Designing a minibinder against ribosome-binding factor A

The starting design is a minibinder of 63 residues that lays two helices against ribosome-binding factor A from Bacteroidota. Everything said here about structures and binding comes from computed predictions, with nothing measured.

Target sequence: MNDRRISKIARLVQKALGEIFQRQTQAMPGVIVSVTRVSPSPDLSFCKVYLSIFPSERAEEIITATQRNAAQVRYALGVELKSQLRVIPELVFIVDDTLDYLDNIDRLLAK

Starting binder: MSKEEIVRSLIDSTFELIFKVQDLKTASESEEIKEISRSINRKLNKILNLLWDLLAEVRAENQ

Modelled complex:
């Protein structure tokens, strides 16, 4: 079934991207990038990759840089997964700002 | 122009805007302009997310 394949692809991509971003952010003190969800499109032509970015003030900057660099990230993903996937989907990076909602409430309450 | 081609064109234009706004932010020394740029790009990123969802729906309709 297509759903089982989509779920397998989502897990593989999330694990590999987590490792890629962990390595890429080692030179960025104070920055943490986490892959919180991968949502492949039904035809597997692209994947939405949800990133939680700390500190939240740098989220826009980092998501924009990541998207500008998406081809290089996709290449690194292909190297990691070449034995498991014949075609690597296009990657789209989305800010997961769920934790920013809680942080914003704290700021409003402190006023 | 097909629905898919239209949506893809909107996505491409939205990316171009995001990158231009980031370049404006980087080139400016004004903190006011930097904050406006961040605000615009947060909204453009939300639009982009919706456009990717729409692309997926349009592609499913073509099945």
């Amino acid at each position: 079934m297509n759903d089982r394949r989509i779920s397998k692809i989502a897990r593989l991509v999330q694990k590999a991207l987590g490792e890629i971003f962990q390595r890429q952010t080692q030179a960025m003190p104070g920055v943490i990038v986490s892959v919180t969800r991968v949502s492949p499109s039904p035809d597997l032509s692209f994947c939405k990759v949800y990133l939680s970015i700390f500190p939240s003030e740098r989220a826009e900057e980092i998501i924009t840089a990541t998207q500008r660099n998406a081809a290089q990230v996709r290449y690194a993903l292909g190297v990691e997964l070449k034995s498991q996937l014949r075609v690597i989907p296009e990657l789209v990076f989305i800010v997961d700002d769920t934790l920013d909602y809680l942080d914003n409430i704290d700021r409003l309450l402190a006023k | 122009m097909s629905k898919e081609e239209i949506v893809r064109s909107l996505i491409d234009s939205t990316f171009e805007l995001i990158f231009k706004v980031q370049d404006l932010k980087t080139a400016s020394e004004s903190e006011e302009i930097k904050e406006i740029s961040r605000s615009i790009n947060r909204k453009l990123n939300k639009i982009l997310n919706l456009l990717w969802d729409l692309l997926a729906e349009v592609r499913a309709e073509n099945q």

On the binder's first helix, Phe15, Ile18, Phe19 and Gln22 cover a target helix carrying Thr64, Gln67 and Arg68. The second helix crosses the target's strands, placing binder Trp52 against target Phe46 and Val92. Each candidate is compared with the parent sequence, the best design so far.

What do F19L and A56L do together? Binder Phe19 rests on target Thr64, Gln67 and Arg68, with a backbone hydrogen bond to the last, while binder Ala56 touches target Phe46.

Result: The pair is predicted to weaken binding and is dropped. No reliable pose emerges. Leucine may cover less of the target helix than a ring, or crowd the space that alanine fits.

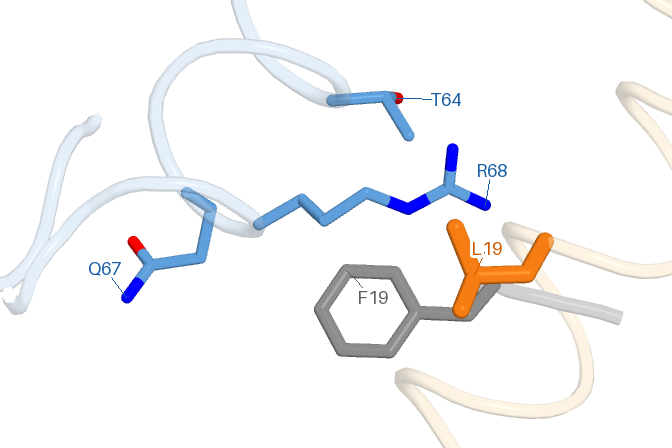
F19L beside target Thr64, Gln67 and Arg68, with the old side chain gray, the new one orange and target residues blue. Throughout, dashed lines are the polar contacts of just the one model drawn; the text goes by what most predictions agree on, which may be fewer bonds.

What about N49S with A56M? Binder Asn49 hydrogen-bonds to target Lys48 and lies against Ile94, and Ala56 again starts beside target Phe46.

Result: This candidate is predicted to weaken binding, so the parent sequence stays. Its placement is uncertain, leaving no contacts to explain the loss, though both candidates so far enlarge binder position 56.

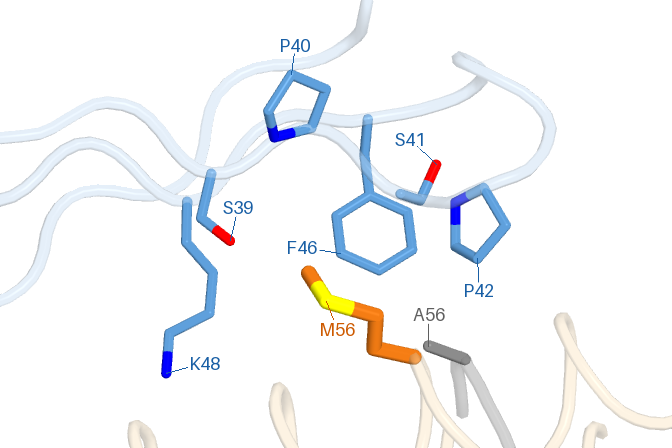
A56M near target Ser41, Pro42, Phe46 and Lys48.

How do F19Y and Q22K fare? Binder Phe19 and Gln22 share target Thr64, and the ring also reaches Gln67 and Arg68.

Result: Together they are predicted to weaken binding, and neither is kept. Without a dependable pose, the effect of the added hydroxyl cannot be separated from that of the added charge.

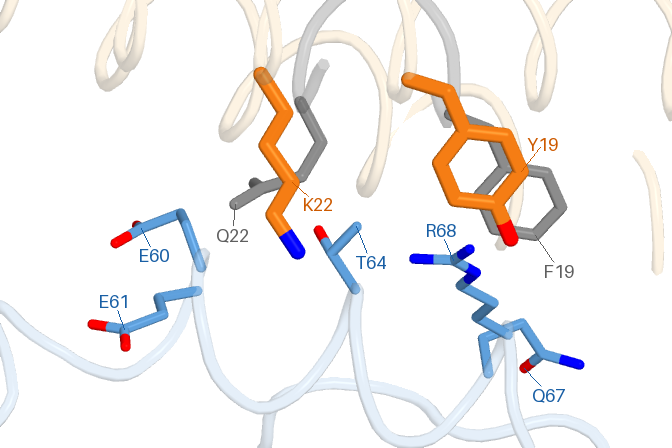
F19Y and Q22K along target Glu61, Thr64, Gln67 and Arg68.

What follows from F15K, N41L and R59Y? Binder Phe15 touches target Gln67, Asn41 touches and hydrogen-bonds to target Glu60, and Arg59 forms a salt bridge with target Asp43.

Result: Predicted binding is about unchanged, and the parent sequence stays. Lys15 only grazes target Gln67, Leu41 rests on Glu60, and Tyr59 lies against Asp43 and Phe46. Target Glu60 switches its salt bridge from binder Lys25 to Arg42. Gains and losses may cancel.

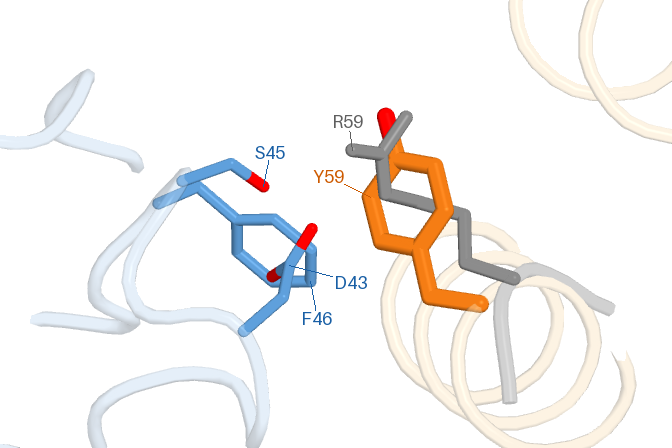
R59Y beside target Asp43, Ser45 and Phe46.

How does the binder respond to D23Y, R38Y and K46H? Its Asp23 pairs with target Arg68, its Arg38 just brushes target Glu57 and Glu60, and its Lys46 has no lasting partner.

Result: The three are predicted to weaken binding greatly and are discarded. The pose is unresolved. Losing the charge pair with target Arg68 is one plausible cause, but the other substitutions could contribute.

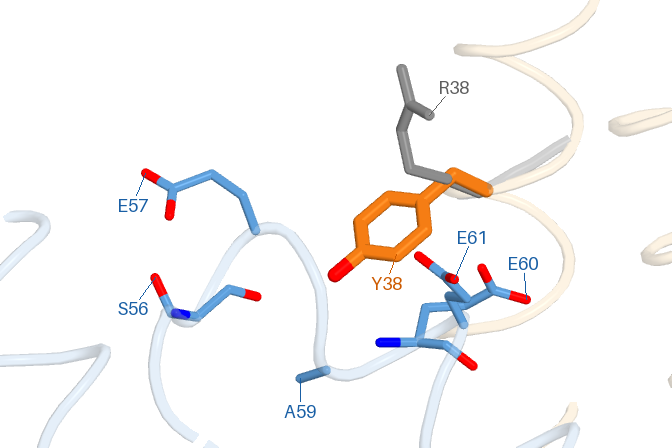
R38Y laid onto the parent sequence's pose, near target Glu57, Glu60 and Glu61.

What happens with N41Q and W52F? The first lengthens the binder amide that hydrogen-bonds to target Glu60, and the second shrinks the ring lying on target Phe46 and Val92.

Result: This candidate is predicted to strengthen binding greatly and becomes the parent sequence. Phe52 keeps both hydrophobic partners, and Gln41 touches target Glu60 without the hydrogen bond. Binder Arg42 replaces Lys25 in the salt bridge to Glu60, and binder Gln22 reaches target Glu61. A smaller ring may let the helices seat better, though neither substitution is tested alone.

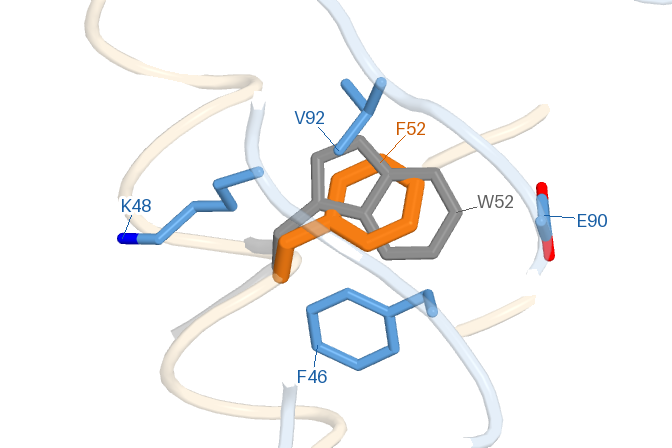
W52F among target Phe46, Lys48, Glu90 and Val92.

Where do N49S and A56F lead? Binder Asn49 meets target Lys48 and Ile94, and Ala56 offers target Phe46 a single methyl group.

Result: They are predicted to weaken binding sharply and are not kept. Ser49 preserves the old contacts, while Phe56 spreads over target Ser41, Pro42 and Phe46. Binder Arg59 gains a salt bridge to target Asp43, but binder Arg8 loses its bridge to target Glu90. Bulk at position 56 may shift the binder, so touching more residues need not help.

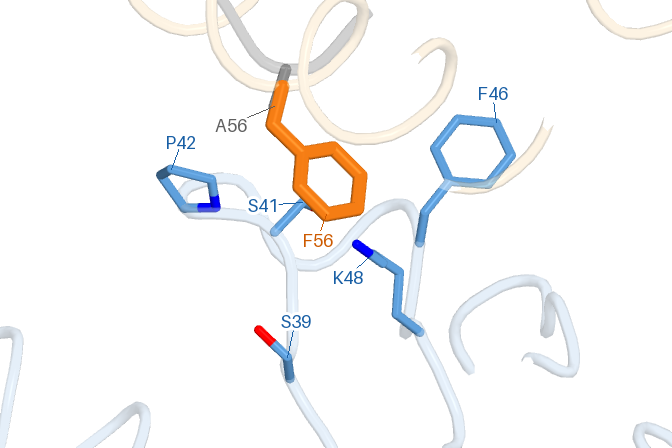
A56F near target Ser41, Pro42 and Phe46.

What is the effect of I18M and F52Y? Binder Ile18 sits on target Thr64, and binder Phe52 on target Phe46 and Val92.

Result: The pair is predicted to strengthen binding, and both substitutions are carried forward. Met18 stays on Thr64. Tyr52 keeps the ring's partners, adds target Lys48 and Glu90, and hydrogen-bonds to that glutamate. Binder Gln41 now hydrogen-bonds to target Thr64, and binder Asn45 to the backbone of target Phe93 and Val95. Tyrosine plausibly suits a hydrophobic patch with an acidic rim, although methionine may share the credit.

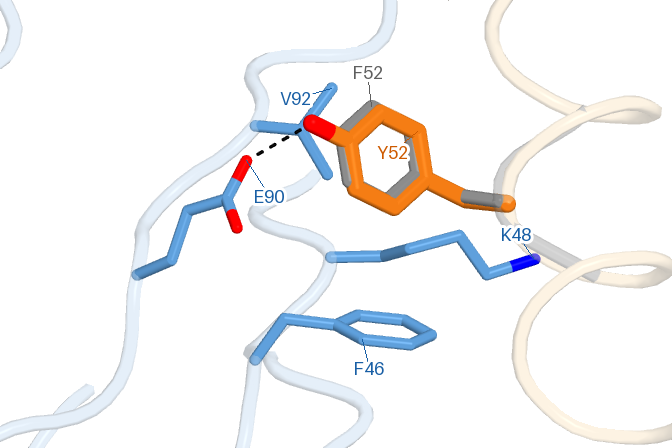
F52Y, with the old binder laid onto the new pose, among target Phe46, Lys48, Glu90 and Val92.

What comes of D23E, K46V and R59K? Binder Asp23 pairs with target Arg68, binder Lys46 has no steady partner, and Arg59 now hydrogen-bonds to target Ser45.

Result: The set is predicted to weaken binding greatly and is rejected. Glu23 keeps the salt bridge, Lys59 pairs with target Asp43, and Val46 finds no partner. However, binder Met18 leaves target Thr64, and Phe19 loses its backbone hydrogen bond to target Arg68. The longer acid may displace the first helix, and valine, a poor helix former, may unsettle the second.

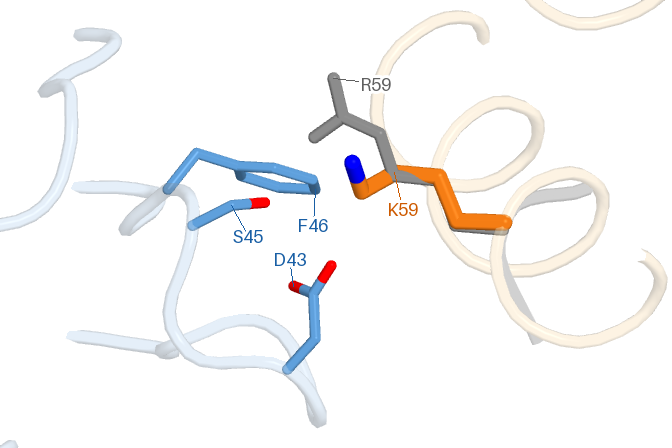
R59K beside target Asp43, Ser45 and Phe46.

And K46Q with D53K? Binder Lys46 makes no regular contact, whereas binder Asp53 forms a salt bridge with target Lys48.

Result: These substitutions are predicted to weaken binding severely, and the parent sequence stands. There is no trustworthy pose, but the charge reversal probably turns attraction to target Lys48 into repulsion.

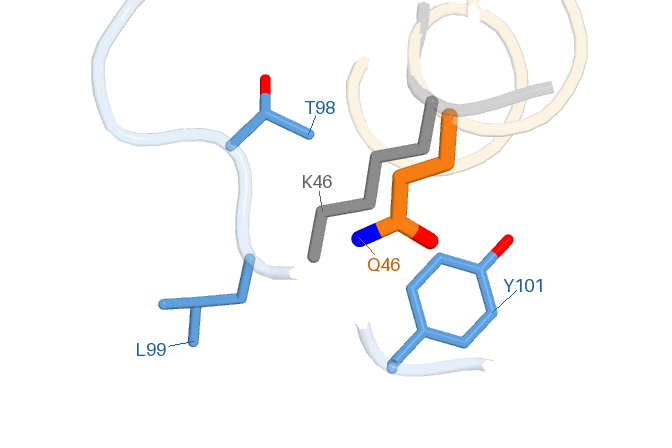
K46Q laid onto the parent sequence's pose, near target Thr98, Leu99 and Tyr101.

How do M18E and K46G compare with the parent sequence? Binder Met18 lies on target Thr64, and binder Lys46 is still unpaired.

Result: They are predicted to weaken binding greatly and are set aside. Glu18 touches and hydrogen-bonds to Thr64, Gly46 makes no steady contact, and binder Asn49 gains a hydrogen bond to target Tyr50. These contacts do not explain the loss. Glycine may loosen the helix, or partly burying a charge may be costly.

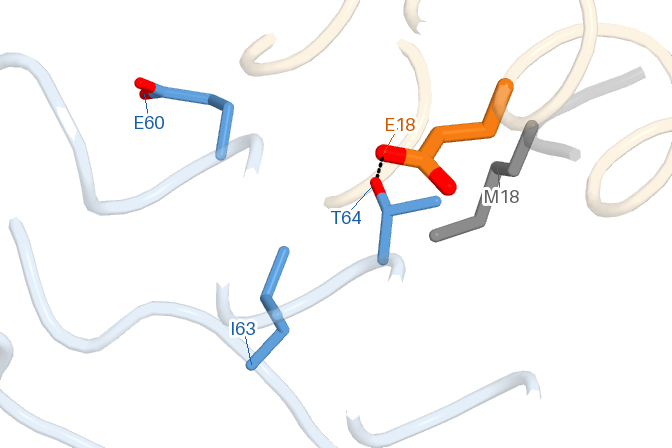
M18E near target Glu60, Ile63 and Thr64.

What if F19Y, Q41L and N49S come together? Binder Phe19 covers target Thr64, Gln67 and Arg68, Gln41 touches target Glu60 and hydrogen-bonds to Thr64, and Asn49 meets target Lys48 and Ile94.

Result: The combination is predicted to strengthen binding, giving a new parent sequence. Tyr19 keeps the ring's partners and hydrogen-bonds to the backbone of target Gln67, in place of the bond to Arg68. Leu41 retains only the Glu60 contact, and Ser49 keeps both of its partners. F19Y and N49S each appeared in losing candidates, which suggests that their companions or the earlier background caused those losses.

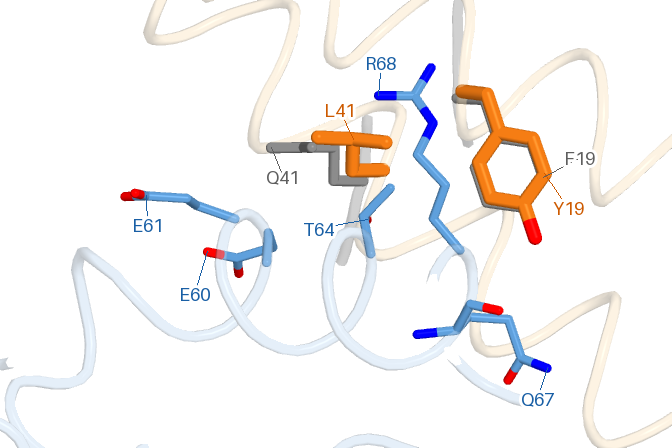
F19Y and Q41L along target Glu60, Thr64, Gln67 and Arg68.

What do three methionines, F15M, R38M and R42M, bring? Binder Phe15 touches target Gln67, Arg38 lies on target Glu57 and Glu60, and Arg42 forms salt bridges with target Glu60, Asp97 and Asp100.

Result: Binding is predicted to stay much the same, so the parent sequence remains. Met15 keeps target Gln67, Met38 keeps Glu57, and Met42 touches Glu60 and Val95. Binder Asn45 and Leu48 gain contacts with target Ile63 and Gln67, respectively. New packing may offset the lost salt bridges.

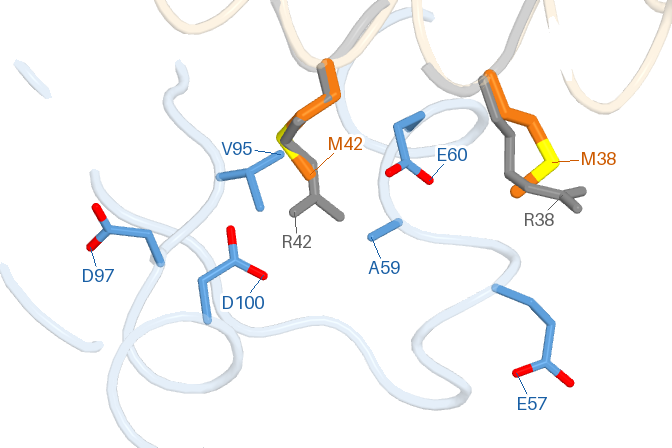
R42M and R38M near target Glu57, Glu60, Val95, Asp97 and Asp100.

How do R38P, Y52F and R59H play out? Binder Arg38 lies on target Glu57 and Glu60, Tyr52 covers target Phe46 and Val92 while bonding to Glu90, and Arg59 hydrogen-bonds to target Ser45.

Result: This candidate is predicted to weaken binding and is dropped. Pro38 touches only Glu60, Phe52 loses Glu90, and His59 hydrogen-bonds to target Asp43 and touches Phe46, which binder Ala56 leaves. The missing hydroxyl may matter, as may proline's tendency to disturb helices.

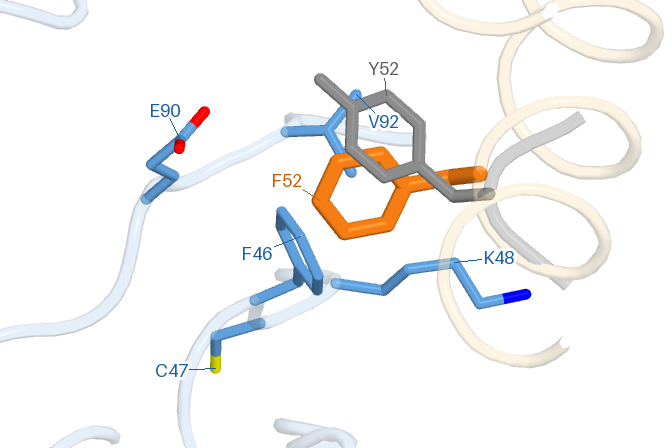
Y52F among target Phe46, Lys48, Glu90 and Val92.

What changes with M18R and R42H? Binder Met18 rests on target Thr64, and binder Arg42 pairs with target Glu60, Asp97 and Asp100.

Result: The two are predicted to weaken binding greatly, and neither is retained. Arg18 leaves Thr64 to hydrogen-bond to the backbone of target Phe93, while His42 makes only a hydrogen bond to Asp97. Binder Tyr19 also loses target Gln67. Since methionine was tolerated at position 42, a charge at position 18 seems the likelier cause.

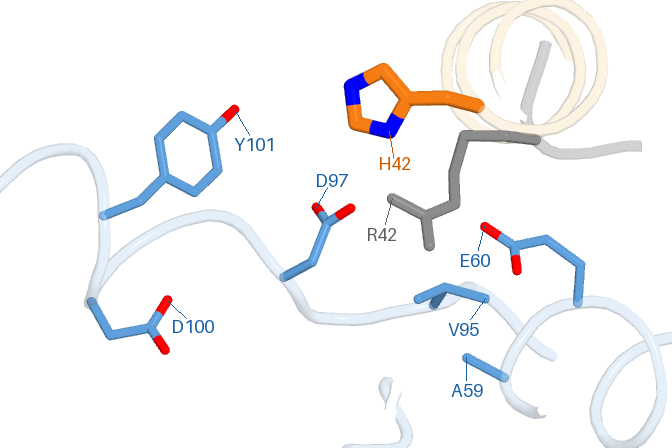
R42H near target Glu60, Val95, Asp97 and Asp100.

What do S49Y and L55I do? Binder Ser49 hydrogen-bonds to target Lys48 and touches Ile94, and binder Leu55 leans on target Phe46.

Result: They are predicted to weaken binding by a wide margin and are left out. Tyr49 lies against target Lys48, Tyr50 and Ile94 but lacks the hydrogen bond, and Ile55 stays on Phe46. The ring may be too large for a site that accepts asparagine and serine, though isoleucine's branching could also strain the helix.

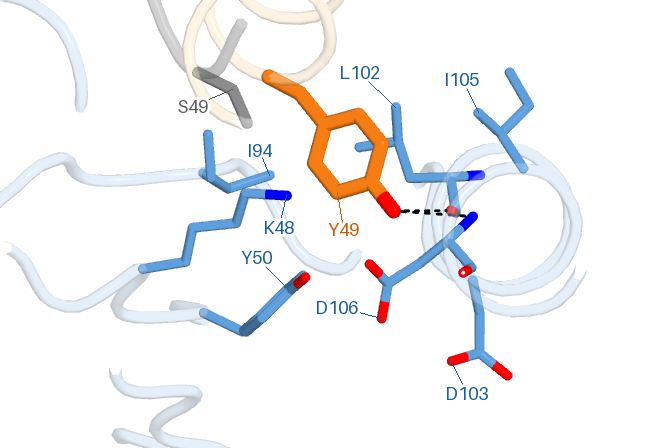
S49Y near target Lys48, Tyr50 and Ile94.

The best design carries I18M, F19Y, N41L, N49S and W52Y, which together are predicted to strengthen binding greatly over the start, with a confidently modelled interface.

Final binder: MSKEEIVRSLIDSTFELMYKVQDLKTASESEEIKEISRSILRKLNKILSLLYDLLAEVRAENQ

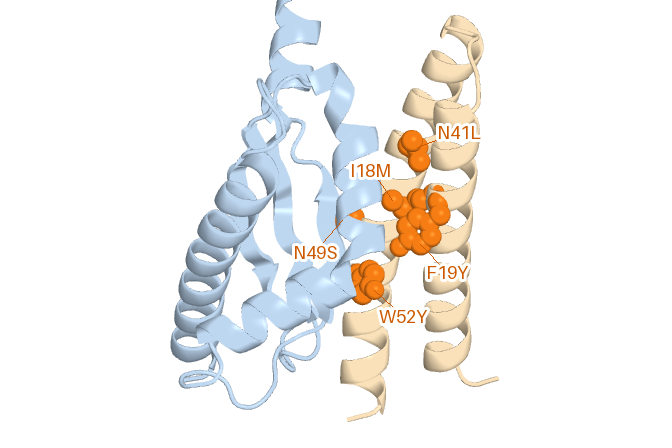
The final complex, with the target pale blue, the binder pale orange and side chains that differ from the start as orange spheres.

Because substitutions always came in groups, the preferences of single positions are inferences. The predictions favor two aromatic anchors that also form hydrogen bonds: binder Tyr52 on target Phe46, Val92 and Glu90, and binder Tyr19 on target Thr64, Gln67 and Arg68. Around them, they favor an uncharged, hydrophobic residue at binder position 18, leucine or glutamine at 41, a small polar residue at 49 and alanine at 56. Aspartates at 23 and 53 complement target Arg68 and Lys48, while binder positions 15, 38 and 42 appear more forgiving.

The predictions argue against bulk at binder positions 49 and 56, either charge at 18, and a positive charge at 53. They also favor keeping binder Lys46, which pairs with target Asp97 in the final model: every candidate that replaces it is predicted to weaken binding greatly.